# Nanobody variants against a Vibrio GNAT-family acetyltransferase

A phenylalanine on a β-strand stands out in a site otherwise built from helices and loops on the target, a GNAT-family acetyltransferase from Vibrio. All structures and binding effects described here are computed, and none is measured.

Target sequence: MLIRTEAPADILFIKQLLSSIFSSSEEVSLVTTLRENGRRTLSLVACTDEGEKIGYIMFSPLIVNGEDSHWQVISLVCIDEQYRGQGLATQLVKEGLNSLIEFGYPGCVVADNSSFWQKLGFRHVTLDFSKKLQIFSFNEQPFPQGDLSFGDEFDGLALAQMR

Starting nanobody (VHH): QVQLQESGGGLVQAGGSLRLSCAASGSIDDDFISGWYRQAPGKQRELLASIFWGGATYYADSVKDRFTISRDNAKNTVYLQINSLKPEDTAVYYCNSRFFDDDEGLQPYWGQGTQVTVSS

Computed backbone of the complex, before any changes:
Amino acid sequence: MLIRTEAPADILFIKQLLSSIFSSSEEVSLVTTLRENGRRTLSLVACTDEGEKIGYIMFSPLIVNGEDSHWQVISLVCIDEQYRGQGLATQLVKEGLNSLIEFGYPGCVVADNSSFWQKLGFRHVTLDFSKKLQIFSFNEQPFPQGDLSFGDEFDGLALAQMR
Amino acid sequence: QVQLQESGGGLVQAGGSLRLSCAASGSIDDDFISGWYRQAPGKQRELLASIFWGGATYYADSVKDRFTISRDNAKNTVYLQINSLKPEDTAVYYCNSRFFDDDEGLQPYWGQGTQVTVSS
């Protein structure tokens, strides 16, 4: 499997992938508006050795108190249904996190309580688990305090889609 | 069960260098995250450098430019090259490595520590 940075030629295949995985068009809209608004920090495509696009991840900035915190949100991560259960989502997330670390970002957040993230080293921000928020602090950098927002692009969505 | 063994510490003159090693025991084929820490007497343990799955590194400001973290995946060993040593670098140096466990996820393990003493 090859993991690489998204290129413009991938956009159609990414739309097809997202549409096949998710039951609504909101995920395609999220990805599209994040690109258009200049809030795509990083996006990666997973490909088979035969060149088939089977996975996607996008990162966008976390806003705290109305300002860019430089922490990154996993906006969406997905793997084609036929390729699930092989650890591919784990590989895609690891590669994305590694790239964020190389670029000097302080950490990453996801709005999901599933054990998948905990196994990757994400942890809950508070003892109130009704909030679906887990973080990975790179090199023990503190999580910013204040009013959190993923941005207007996320309005009306369940946060951090993973399929 | 994973165990970590640090080595390479010792007594060195100011301006000298050491290479610390942290070898993981067992059959470990998975990617892992590692970090080097130090603790001087009466002080809190501090993170010095980290290396992540794809080879990305982090360095604390106090040691960047002097310390280099690296990894040999074939030997499951993480190294810390510590150059231009100063008396204030005297401490016990610890490695921490995090390995994936199918049931428990990414789990931290600590070595026993290796003493570095820098004489003036």

Numbering is sequential along each chain and follows no antibody scheme. The phenylalanine is target F136. Around it, the binder's CDR2 meets the target helix spanning K94 to E102, CDR2 and framework residues meet the target loop at N139 and E140, and CDR3 lies against target K119 to G121. All mutations are in the binder. Each variant is made from and compared with the reference, the best design up to that point.

(1) Model output for F52W with D102E is greatly improved binding. In CDR2, F52 contacts only target I101, whereas W52 also reaches target F136, F138 and N139 and hydrogen-bonds to N139. In CDR3, position 102 loses its backbone hydrogen bond to target K119 and has no stable contact. Binder W53 gains a hydrogen bond to the backbone of target K94, and binder F100 shifts from target K119 to K94 and L120. The indole, with its broad face and NH donor, plausibly suits this partly aromatic, partly polar patch, although the mutations are not separated. Both are carried forward.

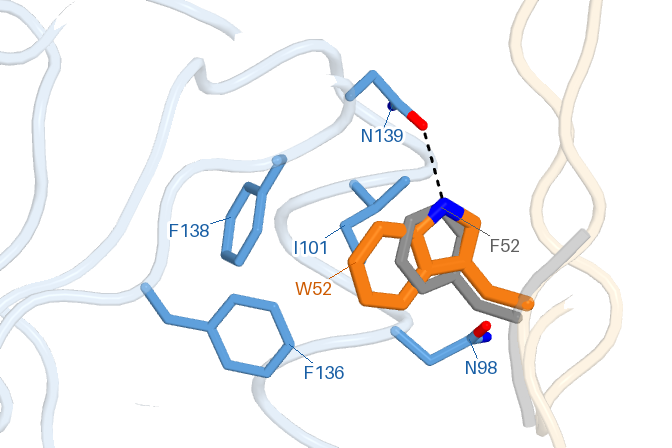
F52W, with the old side chain in gray, the new one in orange, and target N98, I101, F136, F138 and N139 in blue. These views use one predicted model apiece and draw its polar contacts as dashes; the text follows the consensus of the predictions, so the two can differ.

(2) Under the G105W variant, interaction with the target is predicted to be favoured. The CDR3 glycine only grazes target K119, while tryptophan lies against target Q118 and K119, probably covering the aliphatic parts of their long side chains. This appears to outweigh the lost contact between binder L106 and target G121. The variant becomes the reference.

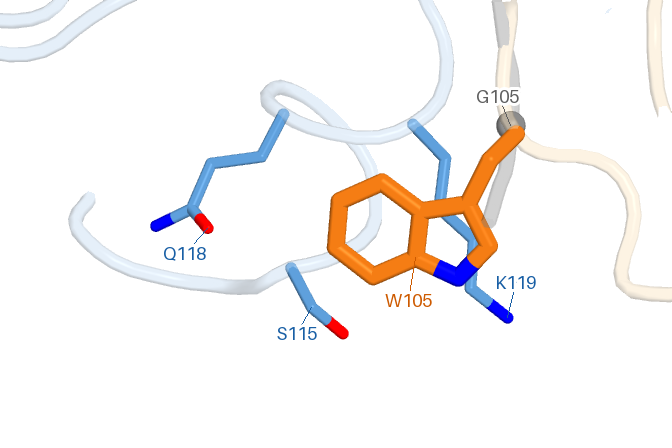
G105W beside target S115, Q118 and K119.

(3) For S50A, A56I and F100W, the computed verdict is a loss. In CDR2, A50 lacks the hydroxyl that bonded to target N139. I56 still touches target N98 and E102, but gives up the alanine's contact with I101 and its backbone hydrogen bond to N98. Binder G54 also loses its bond to that asparagine. In CDR3, W100 keeps the same partners, target K94 and L120, so the lost CDR2 bonds are the likelier cause. The reference stands.

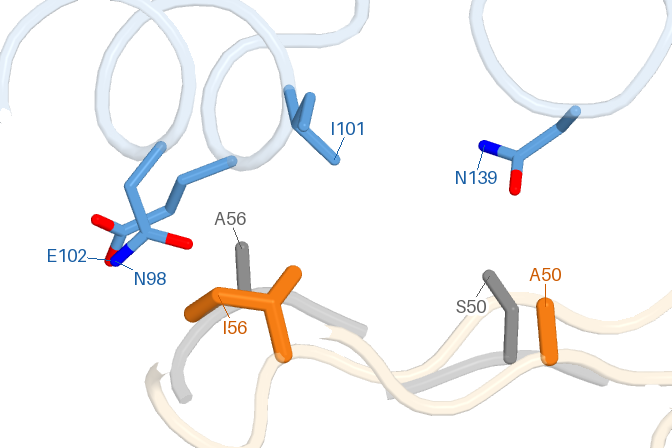
A56I and S50A with target N98, I101, E102 and N139.

(4) Model output for A56H with F100Q is severely impaired binding. H56 retains only packing against target N98, and the backbone bonds from binder positions 54 and 56 to that residue disappear again. Polar Q100 loses the phenyl ring's packing against target K94 and L120. A contact gained between binder W53 and target F136 does not compensate. Both larger residues tried at position 56 seem to displace the CDR2 turn, though neither is tested alone. The variant is dropped.

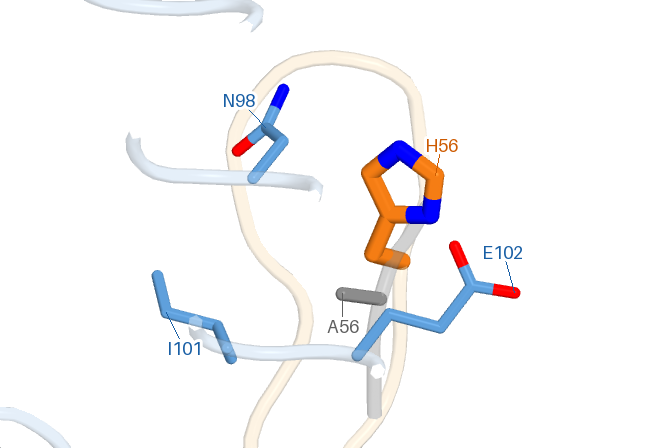
A56H with target N98, I101 and E102.

(5) Under G55L, interaction with the target is expected to be essentially unaffected. The CDR2 glycine makes a backbone hydrogen bond to target N98, which the leucine merely brushes. Losing the bond has no evident cost in this background, and the reference keeps glycine.

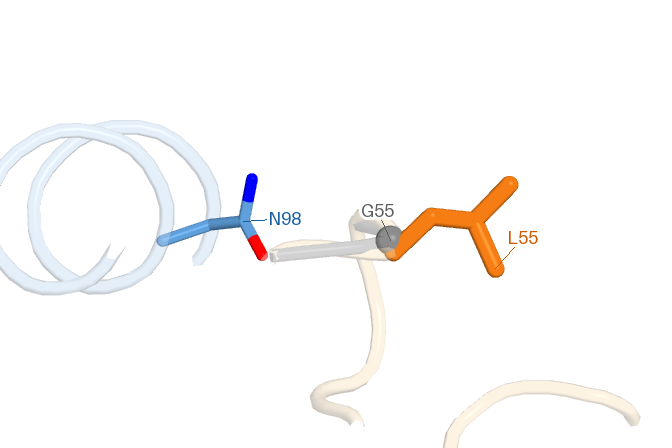
G55L next to target N98.

(6) For G54P, the predicted verdict is a large loss. Proline rests against target N98 in place of the glycine's backbone hydrogen bond. Binder W53 loses target L97, while binder F32 gains target F136. Proline has no amide hydrogen and restricts backbone angles, and either property could disrupt this CDR2 turn. G54 is retained.

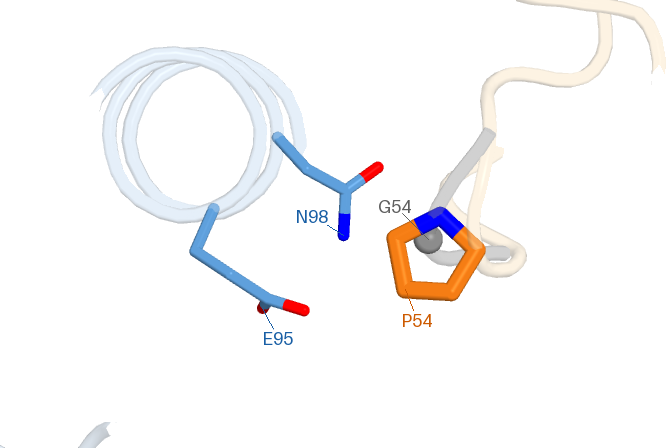
G54P with target E95 and N98.

(7) Model output for D31M with L106W is much weaker binding. In CDR1, D31 forms a salt bridge with target K94, whereas neutral M31 finds no lasting partner. In CDR3, W106 keeps the leucine's main-chain bond to target K119 and its contact with L120, and adds target G121 and F136. Binder F32 and F100 gain target K94 and T90, respectively. However, binder W53 loses target L97, and binder A56 loses target I101 and its bond to N98. The missing charge, a CDR2 shifted by added bulk, or both may be responsible. Neither mutation is kept.

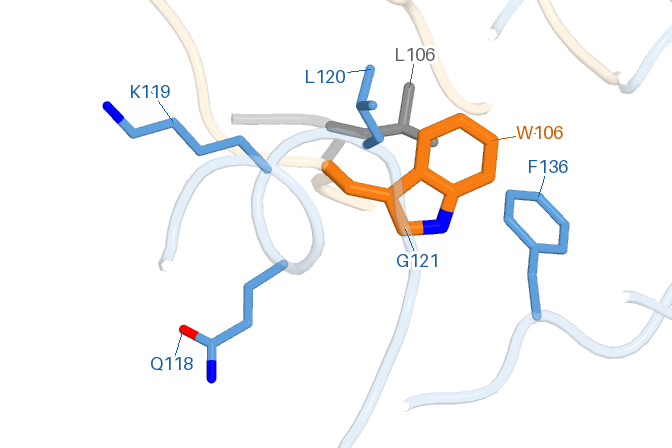
L106W with target Q118, K119, L120, G121 and F136.

(8) With D29S, F32Y and R98G, interaction is predicted to be favoured. CDR1 positions 29 and 32 have no stable target contact before or after. In CDR3, R98 only skims target F136, and G98 has no persistent contact. Binder W53 now packs against F136 of the target. Removing the long arginine may make room for this, but the contacts do not establish which mutation helps. All three enter the reference.

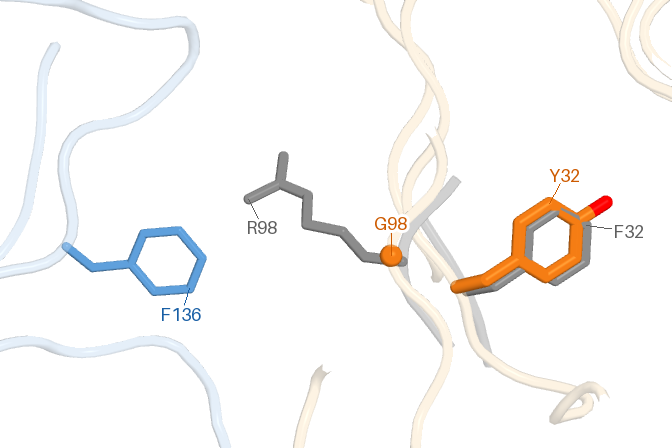
R98G and F32Y with target F136.

(9) For W53A with L106T, the computed verdict is a large loss. In the reference, W53 in CDR2 covers target K94, L97 and F136 and bonds to the K94 backbone. L106 in CDR3 touches target L120 and pairs with the main chain of K119. The variant cannot be placed reliably on the target, so its contacts are unknown. Removing hydrophobic surface from two loops at once is a plausible cause. The reference is unchanged.

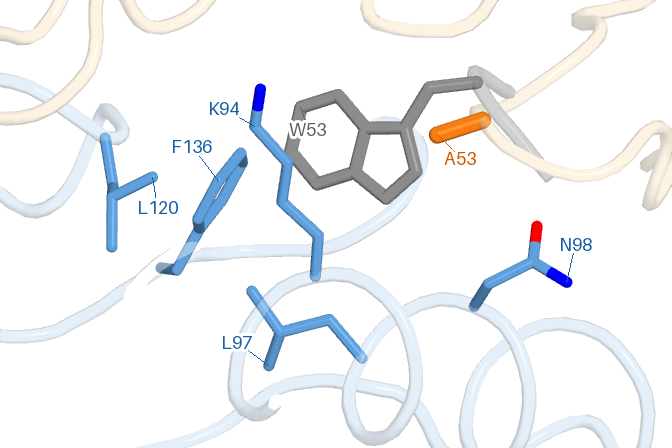
W53A, laid onto the earlier design's pose, with target K94, L97, N98, L120 and F136.

(10) Model output for S29D with W52Y is strongly impaired binding. Position 29 in CDR1 remains without a stable contact. Y52 keeps target I101 and N139 and adds a hydrogen bond to the N139 backbone, but no longer reaches target F136 or F138. Binder G55 also loses its bond to target N98. Extra hydrogen bonding apparently cannot replace the indole's aromatic packing, although the restored charge at position 29 may contribute. Neither change is adopted.

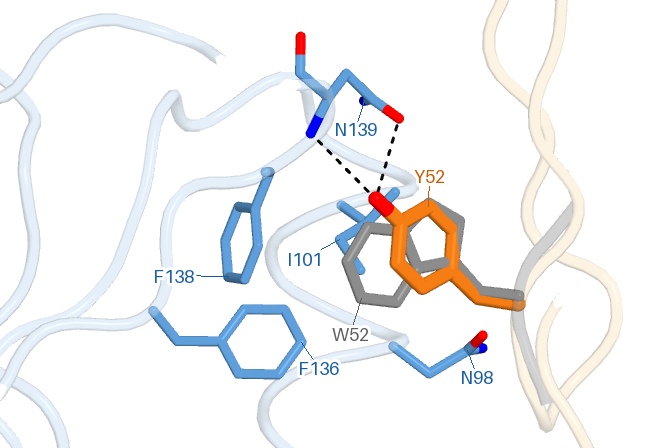
W52Y with target N98, I101, F136, F138 and N139.

(11) Under G55L, now made in the reference from variant 8, interaction is predicted to be disfavoured. As in variant 5, a backbone hydrogen bond to target N98 gives way to a marginal contact. The mutation was neutral there, and the contacts do not explain the difference. G55 stays.

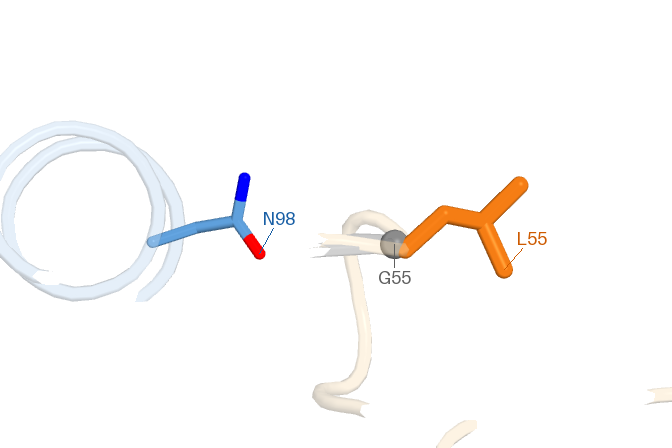
G55L with target N98.

(12) For Y58Q, the predicted verdict is a large loss. The CDR2 tyrosine packs against target N139. Glutamine keeps that contact, and also touches target I101 and bonds to its backbone. Yet binder W52 loses both its packing and its hydrogen bond with target N139, and binder W53 loses its bond to target K94. This single mutation suggests that the tyrosine ring helps hold both tryptophans in position. Y58 is retained.

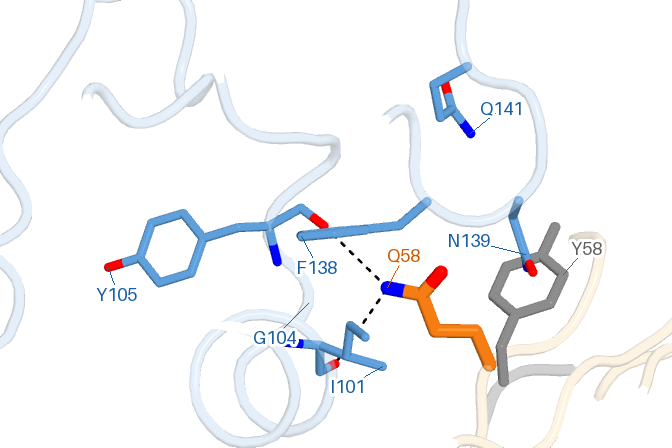
Y58Q with target residues including I101, F138, N139 and Q141.

(13) Model output for G54N, Y58S and W105L is greatly reduced binding. The replaced residues supply a backbone bond to target N98, packing against target N139, and cover for target S115, Q118 and K119, respectively. No dependable pose emerges for the variant. With three parts of the interface altered together, the loss cannot be assigned to any one. The reference stands.

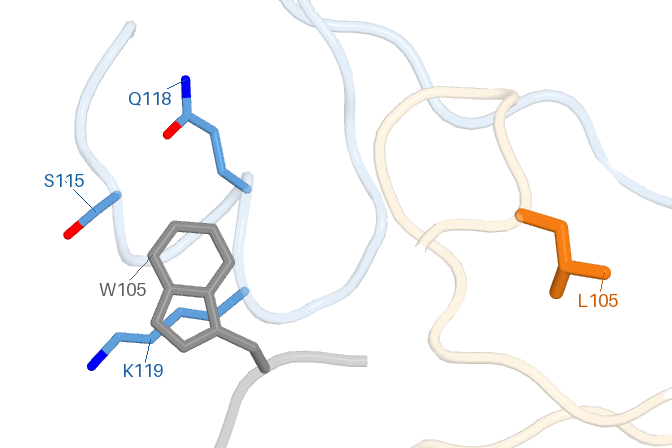
W105L, laid onto the earlier design's pose, with target S115, Q118 and K119.

(14) With W52F, D103S and W105G, interaction is expected to be strongly disfavoured. F52 still meets target I101, F136 and N139, but loses F138 and the hydrogen bond to N139. G105 gives up packing along target S115, Q118 and K119, leaving only a faint touch on the lysine. In CDR3, S103 preserves the aspartate's backbone bond to target K119, which points to the two missing tryptophans as the probable cause. The variant is dropped.

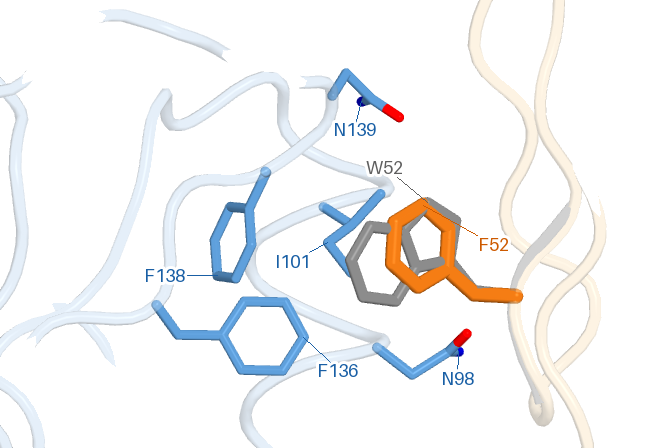
W52F with target N98, I101, F136, F138 and N139.

(15) For W52Y, G55D and W105G, the computed verdict is a large loss. Y52 again trades target F136 and F138 for an extra bond to N139. D55 loses the backbone bond to target N98, and G105 scarcely reaches target K119. Binder L47 and A56 lose packing against target E140 and N98, respectively, and binder W53 loses its bond to target K94. The cost is probably spread across the interface, and none of the mutations is kept.

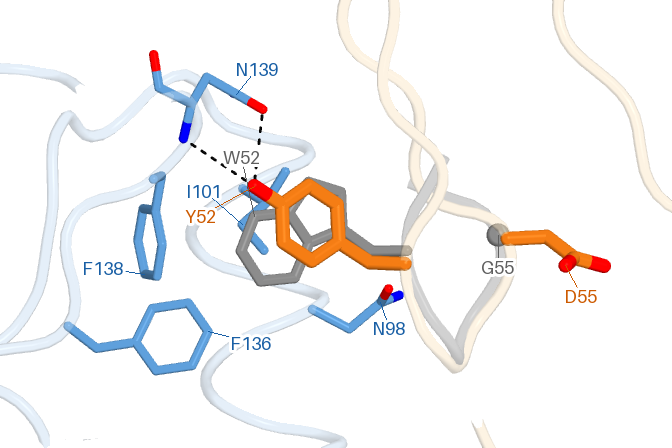
W52Y and G55D with target N98, I101, F136, F138 and N139.

The best design overall is variant 8, which carries D29S, F32Y, F52W, R98G, D102E and G105W. It is predicted to bind far better than the starting nanobody, and its interface is modelled with confidence.

Final sequence: QVQLQESGGGLVQAGGSLRLSCAASGSISDDYISGWYRQAPGKQRELLASIWWGGATYYADSVKDRFTISRDNAKNTVYLQINSLKPEDTAVYYCNSGFFDEDEWLQPYWGQGTQVTVSS

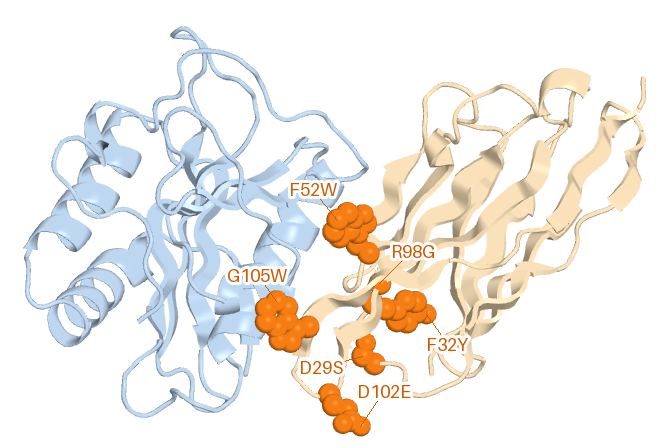
The final complex, with the target in pale blue, the binder in pale orange, and side chains that differ from the start as orange spheres.

The predictions favour a binder with an aromatic CDR2. W52 spans target I101, F136 and F138 while bonding to N139, W53 covers target K94, L97 and F136, and Y58 appears to support both. Between them, small residues (G54, G55 and A56) let the backbone hydrogen-bond to target N98. In CDR3, the favoured arrangement puts tryptophan at 105 against target S115, Q118 and K119, with hydrophobic F100 and L106 against target L120. Binder D31, S50 and Y37 supply polar partners for target K94, N139 and E140, respectively, although none is tested alone.

The predictions disfavour proline at 54 and glutamine at 58, and leucine at 55 is neutral at best. Evidence from combined mutations also argues against smaller side chains at 52, 53 and 105, larger ones at 56, and added contacts that come at the expense of the CDR2 hydrogen bonds.